Computed binding record for an antibody Fv against an RNA-binding protein

The target is an RNA-binding protein from unclassified Candidatus Omnitrophota.

Target sequence: MTRKKGKKPEEIGLIISQVIKKLDTKTHGSIEEIVQAWHNAVEAKAISHTKPVAIKKNILTIEVDSSTWLYMLSLKKKNTLLKMQKALGKEKIKDIRFRMGEIM

Starting antibody, heavy chain (HC) and light chain (LC), each numbered sequentially as shown: VH: QVQLVQSGSEVKKPGASVKVSCKASGYTFPNSAVSWVRQAPGQGLEWMGWINFDSGRTKYGNNLQGRVTVTTDTSTATAYMEVRSLTSDDTAVYYCARNTEPFLDYGLAVWGQGTLVTVSS VL: DVVMTQSPLSLPVTLGQPASISCRSSQSLVDGFGINQLNWFQQRPGQSPRRLIYKADTRDSGVPDRFSGSGSGTTFTLKISRVEAEDVGIYYCMQSDRRRLTFGQGTKVEIK

Structure prediction before any mutation:
Amino acid sequence: MTRKKGKKPEEIGLIISQVIKKLDTKTHGSIEEIVQAWHNAVEAKAISHTKPVAIKKNILTIEVDSSTWLYMLSLKKKNTLLKMQKALGKEKIKDIRFRMGEIM
Amino acid sequence: QVQLVQSGSEVKKPGASVKVSCKASGYTFPNSAVSWVRQAPGQGLEWMGWINFDSGRTKYGNNLQGRVTVTTDTSTATAYMEVRSLTSDDTAVYYCARNTEPFLDYGLAVWGQGTLVTVSS
Amino acid sequence: DVVMTQSPLSLPVTLGQPASISCRSSQSLVDGFGINQLNWFQQRPGQSPRRLIYKADTRDSGVPDRFSGSGSGTTFTLKISRVEAEDVGIYYCMQSDRRRLTFGQGTKVEIK
Repeated sequence: MTRKKGKKPEEIGLIISQVIKKLDTKTHGSIEEIVQAWHNAVEAKAISHTKPVAIKKNILTIEVDSSTWLYMLSLKKKNTLLKMQKALGKEKIKDIRFRMGEIM
Repeated sequence: QVQLVQSGSEVKKPGASVKVSCKASGYTFPNSAVSWVRQAPGQGLEWMGWINFDSGRTKYGNNLQGRVTVTTDTSTATAYMEVRSLTSDDTAVYYCARNTEPFLDYGLAVWGQGTLVTVSS
Repeated sequence: DVVMTQSPLSLPVTLGQPASISCRSSQSLVDGFGINQLNWFQQRPGQSPRRLIYKADTRDSGVPDRFSGSGSGTTFTLKISRVEAEDVGIYYCMQSDRRRLTFGQGTKVEIK
């Protein structure tokens, strides 16, 4: 492809480096973005009682360590989902499902 | 950044209990777990269990469930592992280990120096 | 529990030559995010284990680039591109996909 304004080899090497970092960031960053959005969407207390464990067909599964927390988070699900969709986009997350699990 | 320092070696008689400490220094992420792993002389690594520092939740290995208790003292950033009803088969080096990221990396990134527990009559 | 099986259990190597260690799991180690939860550790004589690789192919901080991990699902490989004297020791794989952690039996690497 045509390079704009006759770029030097050093600049091409930098561009290739940035593309590699961007691709690596997209792979890990997509999962990290989901985890970060979860942390930002819930109260600090909820973080230690929940764990994002899967995403399939844009449905995020969250494991929860007690039935009390499961109930409380289910009541707030609509607002939590809206916060996450605002951060990530509706295309990336369509729903949140909660289940009981052991959180490590 | 994180260092795990364990208590010193111990010599015990069969039937006794041992409690090994593991103190974390440096920065640790919230909602992280400490695992305990042992290694008998000339043998491989055996995972014994973990405890989450914030929630206190535990999980134990199949072979040792019932004899092993792990606990924490959050005020001193210390995890403890106790093995009851010791036999000579419990002679091993006991390690604590933990990850550095609670959600994305569940491996054992940081290890303590090990604590030799010798069980002999 | 997930059973982790290493081969070979003993690996005599020549300095400067490549070495390869295999690990198989009784179940897929792909988690709900599509990540292979497989780790590799090195234990030099008389030392604590040291993590080399996590997520099957990601080197830990400070690990030389002659170490590489590969594989997915149930079959994984650790490679040393050019063995050095300091690489002598026992190598373990470990699965971290379940709430329980399980190690392979270990592979003892020694210089011929």

All structures and binding effects described here were computed by models; none was measured in an experiment.

1. Binding was evaluated for HC Ala33Trp + LC Gly32Asp, which was predicted to hurt binding severely. HC Ala33, in CDR-H1, had rested against target Met104. LC Gly32, in CDR-L1, had paired backbone to backbone with target Ile55. The variant gave no complex that could be placed reliably, so its new contacts could not be read. Both substitutions put a much larger side chain into a spot that had held almost none, and crowding may have been the cause, though the two were not separated. The baseline stayed as it was.

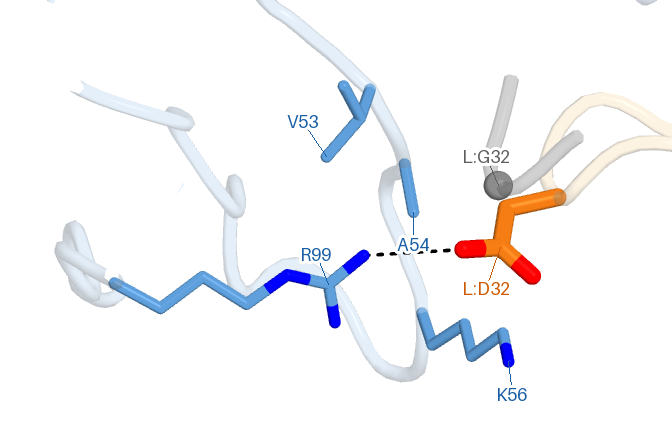
Close-up of LC Gly32Asp, with the old side chain in gray, the new one in orange and target residues Val53, Ala54, Lys56 and Arg99 in blue. Here and below, any dashes link polar atoms that lie close in one sampled model; the text follows the consensus of the predictions, so the two can differ.

2. Change: HC Arg57Leu + HC Tyr106Asp + LC Ile35Phe + LC Arg99Tyr. Predicted effect on the binder's hold on the target: far looser. In the baseline, HC Arg57 in CDR-H2 formed a salt bridge with target Asp65, and LC Arg99 in CDR-L3 formed one with target Glu63 while also lying against Glu102. HC Tyr106 in CDR-H3 covered target Lys51, and LC Ile35 in CDR-L1 made only slight contact with Ile31. No dependable pose came back for the variant. Replacing two arginines that faced acidic residues with uncharged side chains probably contributed, but four substitutions changed at once and none can be singled out. The baseline was kept.

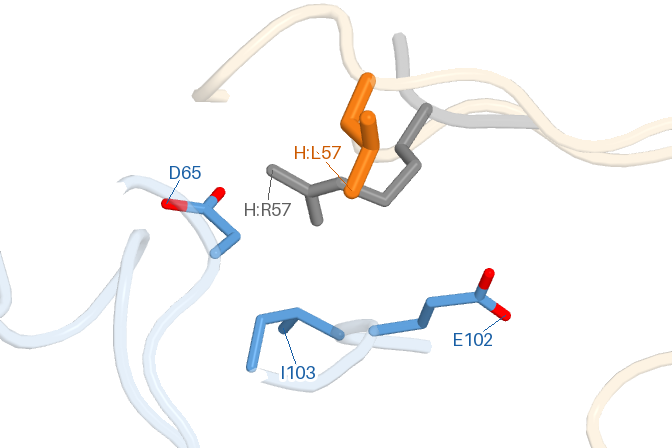
Close-up of HC Arg57Leu, with target residues Asp65, Glu102 and Ile103.

3. Binding affinity following HC Ser35Gly + HC Phe103Tyr was predicted to be essentially unchanged. HC Ser35, in CDR-H1, had grazed target Met104, and glycine lost that touch. HC Phe103, in CDR-H3, had lain against target Val35, His39, Lys51 and Pro52; in a shifted pose, Tyr103 kept only Val35. Tyrosine retains the aromatic ring of phenylalanine, which may be why the smaller set of contacts carried no predicted penalty. Neither substitution was carried forward.

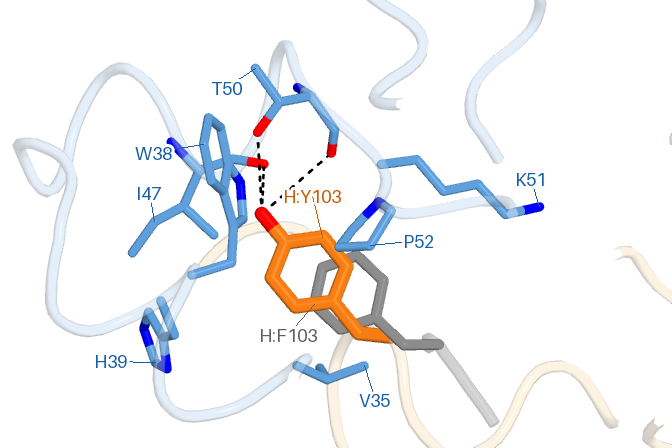
Close-up of HC Phe103Tyr, with target residues Val35, Trp38, His39, Ile47, Thr50, Lys51 and Pro52.

4. Binding was evaluated for HC Ser32Pro + HC Trp50Val, which was predicted to help binding. HC Ser32, in CDR-H1, had no steady contact with the target, and neither did Pro32. HC Trp50, in CDR-H2, had covered target Ile103 and Met104, whereas Val50 only skimmed Met104. The pose shifted: LC Lys55 gained a hydrogen bond to target His28, while HC Asn31, Ala33 and Tyr106 lost their contacts with Ser48, Met104 and Lys51. On balance contacts were lost, so they do not explain the predicted gain. Both substitutions entered the new baseline.

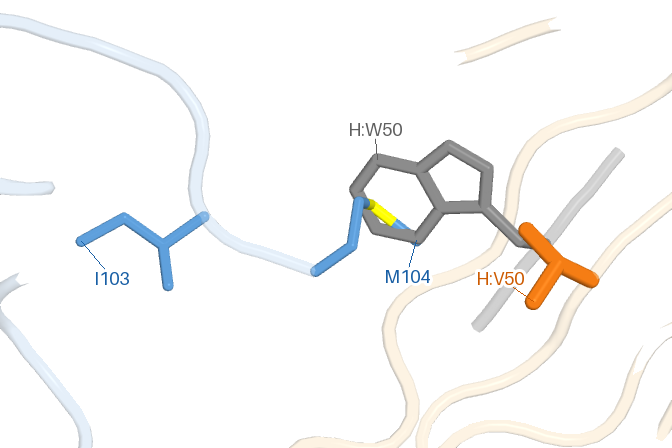
Close-up of HC Trp50Val, with target residues Ile103 and Met104.

5. Change: HC Arg57His + LC Phe33Trp. Predicted effect on the binder's hold on the target: far looser. In the new baseline, HC Arg57 held target Asp65 through a salt bridge and also hydrogen-bonded to the backbone of Ile103. His57 kept only a hydrogen bond and contact with Asp65. LC Phe33, in CDR-L1, lay against target Ile31, Pro52, Val53, Ala54 and Ile55; Trp33 kept all five, added Ile34 and hydrogen-bonded to the backbone of Pro52. In the shifted pose, however, LC Gly32 lost its backbone pairing with Ile55. Histidine usually carries less positive charge than arginine, so it was probably a weaker partner for Asp65. The tryptophan's share in the result remains unknown. The baseline did not change.

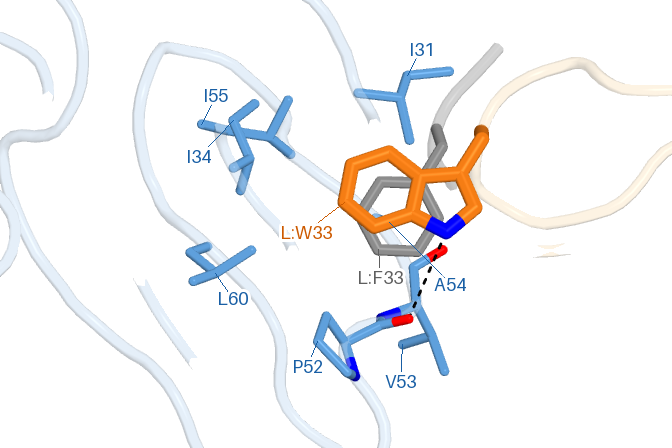
Close-up of LC Phe33Trp, with target residues Ile31, Ile34, Pro52, Val53, Ala54, Ile55 and Leu60.

6. Binding affinity following HC Phe103Val + LC Ile35Val was predicted to be lower. HC Phe103 now lay against target Val35, Gln36 and His39, and Val103 kept only Val35. LC Ile35 had rested on target Ile31, which Val35 of the light chain scarcely reached. HC Leu104 gained contact with target Val35 and LC Phe33 with Leu60, but LC Lys55 lost its hydrogen bond to His28. Both new side chains are smaller than the old, which likely left the hydrophobic surface less well covered. Neither was carried forward.

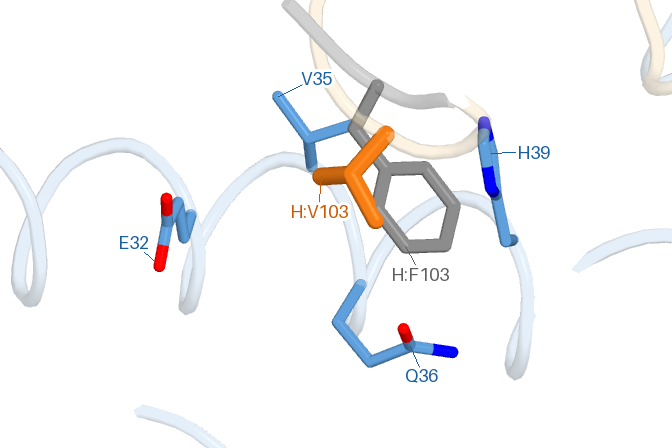
Close-up of HC Phe103Val, with target residues Glu32, Val35, Gln36 and His39.

7. Binding was evaluated for HC Arg98Asn + LC Thr58Asn, which was predicted to hurt binding. HC Arg98, at the start of CDR-H3, had no steady target contact before or after the substitution. LC Thr58, in CDR-L2, had none either, and Asn58 made only a passing touch on target His28. The pose moved, giving HC Leu104, HC Tyr106 and LC Phe33 new contacts with target Val35, Lys51 and Leu60, while LC Lys55 lost its hydrogen bond to His28. The contacts do not account for the predicted loss. The baseline stood.

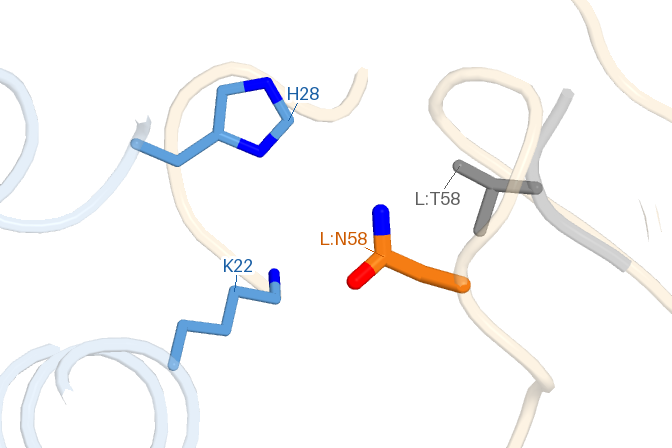
Close-up of LC Thr58Asn, with target residues Lys22 and His28.

8. Change: HC Arg57Phe + LC Phe33Pro. Predicted effect on the binder's hold on the target: far looser. The baseline's HC Arg57 made the salt bridge with target Asp65, and LC Phe33 covered the patch formed by Ile31, Pro52, Val53, Ala54 and Ile55. The model could not settle on a credible arrangement for the variant, so no replacement contacts can be described. Phenylalanine has no charge to offer Asp65, a plausible part of the loss, but the proline was never tested alone. The baseline was retained.

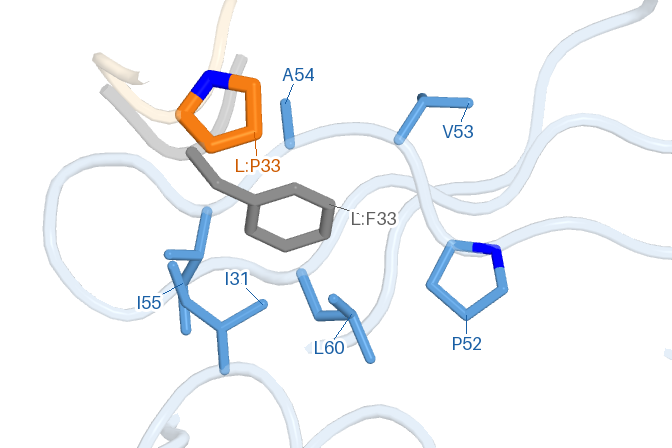
Close-up of LC Phe33Pro, with the variant laid onto the earlier design's pose and target residues Ile31, Pro52, Val53, Ala54, Ile55 and Leu60 shown.

9. Binding affinity following HC Phe29Met + LC Gly32Val was predicted to be much lower. HC Phe29, in CDR-H1, had no steady contact with the target. LC Gly32 had its backbone pairing with target Ile55. Once more the complex could not be placed with any certainty. Valine's bulk may have interfered with that close backbone pairing, as aspartate's may have done earlier, although HC Phe29Met cannot be excluded as a cause. The baseline remained in place.

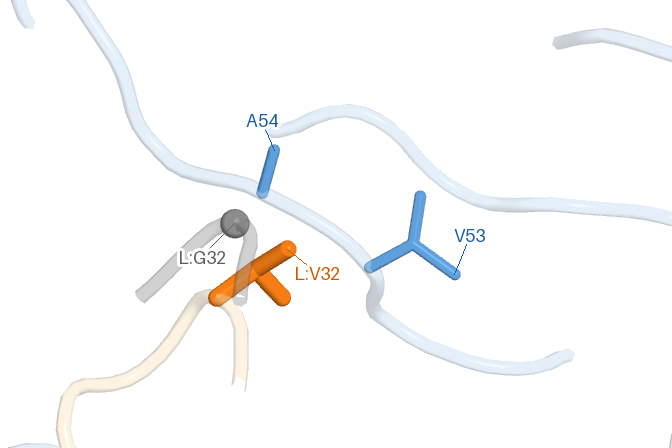
Close-up of LC Gly32Val, with target residues Val53 and Ala54.

10. Binding was evaluated for HC Pro30Ser + HC Asp54Asn, which was predicted neither to help nor to hurt binding appreciably. HC Pro30, in CDR-H1, had no steady contact with the target, and Ser30 made none. HC Asp54, in CDR-H2, had brushed target Met1, and Asn54 lost even that. The pose shifted as well. With so little contact at either position, a flat prediction is unsurprising. Neither substitution was adopted.

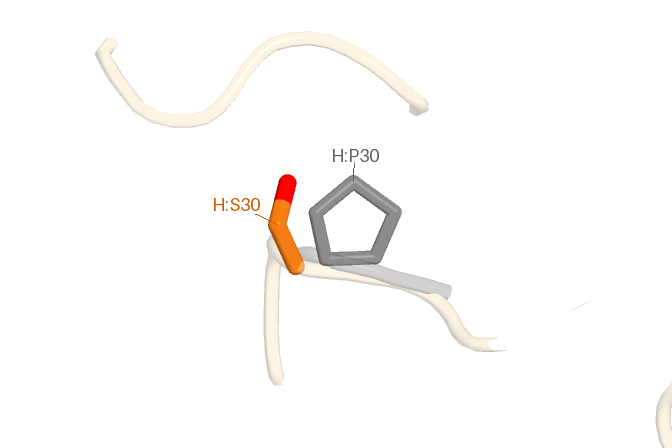
Close-up of HC Pro30Ser, with the old binder laid onto the new pose and no target residue close enough to be drawn.

11. Change: HC Tyr27Trp + HC Arg98Asn + HC Phe103Leu + LC Ile35Ala. Predicted effect on the binder's hold on the target: looser. HC Tyr27, just ahead of CDR-H1's contacting residues, had not touched the target; Trp27 brushed target Arg3. HC Arg98 and its asparagine replacement both lacked steady contact. HC Phe103 gave up target Val35, Gln36 and His39, and Leu103 lay against Ile16 instead. LC Ala35 lost the contact with Ile31. HC Arg57 gained a hydrogen bond to the backbone of Asp65 in the shifted pose. Leucine lacks an aromatic ring, which may have mattered at HC 103, but the four effects cannot be separated. The baseline was unchanged.

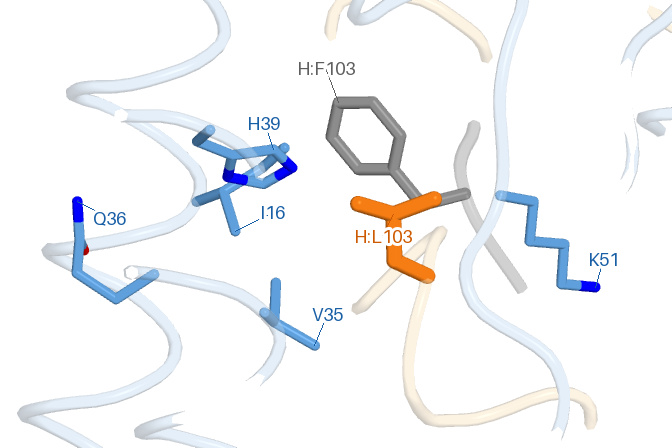
Close-up of HC Phe103Leu, with target residues Ile16, Val35, Gln36, His39 and Lys51.

12. Binding affinity following HC Pro30Thr + LC Gly32Leu was predicted to be much lower. HC Pro30 had no steady contact to lose, while LC Gly32 again stood to lose its backbone pairing with target Ile55. No reliable pose emerged. Leucine was the third larger side chain tried at LC 32, and all three came with a severe predicted loss, so bulk there is a reasonable suspect. Each had a partner substitution, which leaves some doubt. The baseline carried on unaltered.

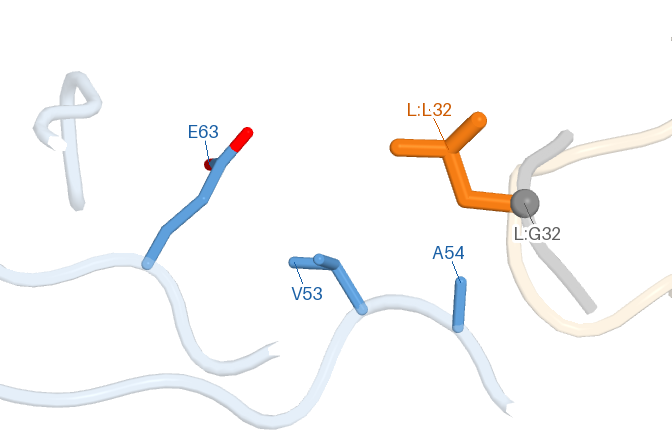
Close-up of LC Gly32Leu, with target residues Val53, Ala54 and Glu63.

13. Binding was evaluated for HC Thr28Tyr + HC Phe103Thr + LC Phe33Tyr + LC Arg99Tyr, which was predicted to hurt binding. HC Thr28, in CDR-H1, had been idle, and Tyr28 reached target Ile15. LC Tyr33 kept Ile31, Val53, Ala54 and Ile55, and hydrogen-bonded to the backbone of Pro52. LC Arg99 had only lightly touched Glu102 and Met104; Tyr99 hydrogen-bonded to Glu102 and lay on Met104. HC Arg57 and HC Tyr106 also gained hydrogen bonds, to the backbone of Ser48 and to Lys51. Against these gains, HC Thr103 lost every steady contact that Phe103 had made. Threonine is small and has no ring, so it was probably a poor substitute there. The baseline was left alone.

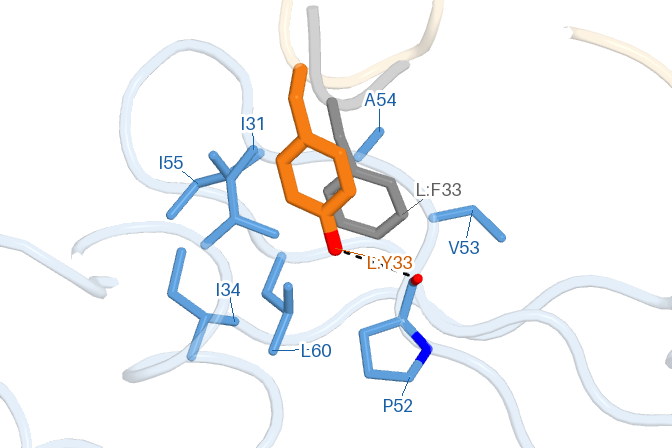
Close-up of LC Phe33Tyr, with target residues Ile31, Ile34, Pro52, Val53, Ala54, Ile55 and Leu60.

14. Change: HC Pro30Ala + LC Arg99Lys. Predicted effect on the binder's hold on the target: tighter. HC Ala30, like Pro30, had no steady target contact. LC Arg99 had made only light contact with target Glu102 and Met104, whereas Lys99 lay firmly against both and hydrogen-bonded to the backbone of Glu102. The shifted pose lost the hydrogen bond from LC Lys55 to His28. Lysine keeps arginine's positive charge, which suits the acidic Glu102, though the contribution of HC Pro30Ala was not isolated. Both substitutions joined the baseline.

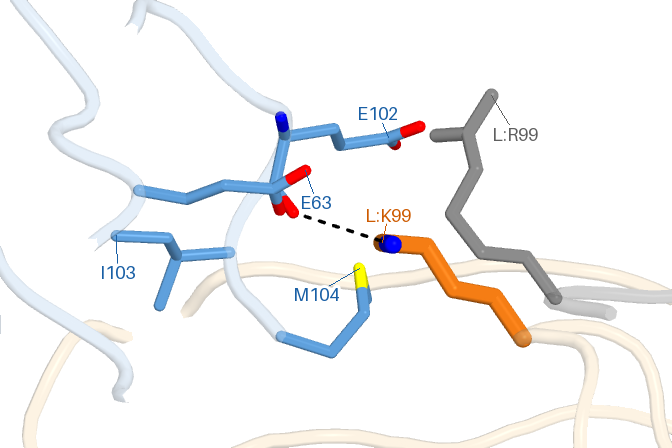
Close-up of LC Arg99Lys, with target residues Glu63, Glu102, Ile103 and Met104.

15. Binding affinity following HC Asp54Asn + HC Asn99Arg + HC Phe103Tyr + LC Phe33Leu was predicted to be higher. HC Asn54 hydrogen-bonded to target Ser48, where Asp54 had made no steady contact. HC Arg99, in CDR-H3, hydrogen-bonded to the backbone of Met104, which Asn99 had not reached. HC Tyr103 kept Val35 and His39, gave up Gln36, and added Trp38, Ile47, Lys51 and Pro52, with hydrogen bonds to Trp38, Thr50 and the backbone of Ile47. LC Leu33 held the same five residues as Phe33. HC Ala30, Asn31 and Arg57 gained contact with Ile47, Ser48 and Glu102, while HC Asn52, Lys59 and Asp105 lost bonds or contacts with Met104 and Lys51. Tyrosine combines a ring with a polar group, which probably suits this mixed surface, but the four effects were not separated. All four substitutions were carried forward.

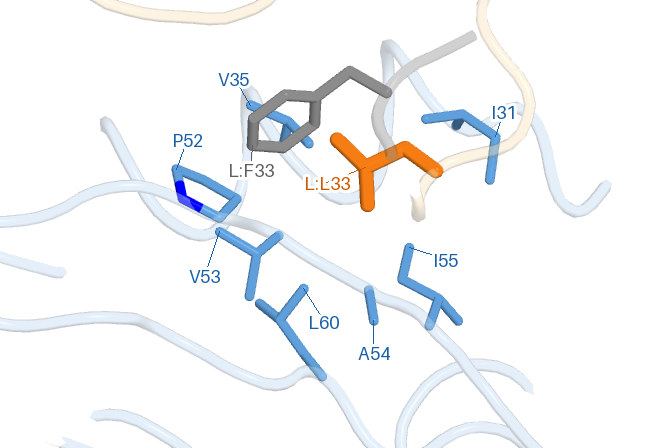
Close-up of LC Phe33Leu, with target residues Ile31, Val35, Pro52, Val53, Ala54, Ile55 and Leu60.

This last variant was the best overall, and was predicted to bind far better than the starting antibody.

Final antibody: VH: QVQLVQSGSEVKKPGASVKVSCKASGYTFANPAVSWVRQAPGQGLEWMGVINFNSGRTKYGNNLQGRVTVTTDTSTATAYMEVRSLTSDDTAVYYCARRTEPYLDYGLAVWGQGTLVTVSS VL: DVVMTQSPLSLPVTLGQPASISCRSSQSLVDGLGINQLNWFQQRPGQSPRRLIYKADTRDSGVPDRFSGSGSGTTFTLKISRVEAEDVGIYYCMQSDRKRLTFGQGTKVEIK

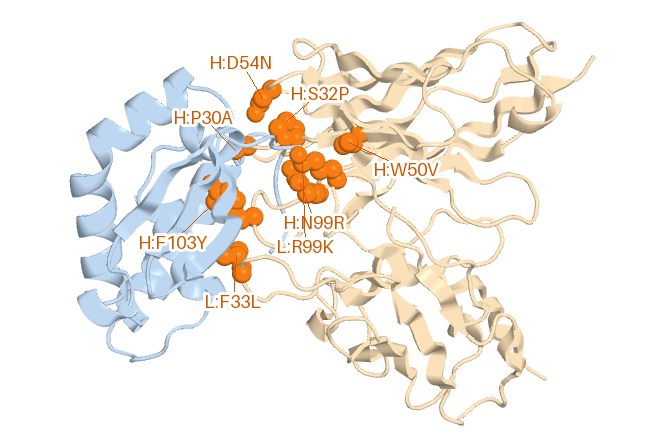
The whole final complex, with the target in pale blue, the binder in pale orange and the side chains that differ from the start as orange spheres.

What this target wants from a binder

The predictions favor a large aromatic side chain at HC 103, set against Val35, His39 and the neighboring strand. Tyrosine was neutral in one combination and part of the best one, while valine, leucine and threonine all appeared in weaker variants. Beside it, HC Leu104 covers Glu32 and Val35 in the final model.

Positive charge is favored near the target's acidic residues. HC Arg57 is best kept: leucine, histidine and phenylalanine each accompanied a severe predicted loss, and in the final model the arginine lies against Glu102 and Met104. At LC 99, lysine appeared in an improved variant and finally forms a salt bridge with Glu102, while tyrosine appeared only in weaker ones.

LC 32 is best left as glycine, and LC 33 should present a hydrophobic side chain to Ile31 and residues 52 to 55. Leucine did so in the best variant; tryptophan, tyrosine and proline came with losses, though always beside other changes. LC Ile35 is also safer kept, since phenylalanine, valine and alanine all coincided with weaker predictions.

Small polar contacts at the edge, such as HC Asn54 with Ser48 and HC Arg99 with the backbone of Met104, appear useful, but neither was tested alone. HC Asp54Asn was flat in an earlier pose, so its value may depend on the surrounding arrangement. HC Arg98Asn is best avoided even though Arg98 does not touch the target, because both variants containing it were predicted to be weaker.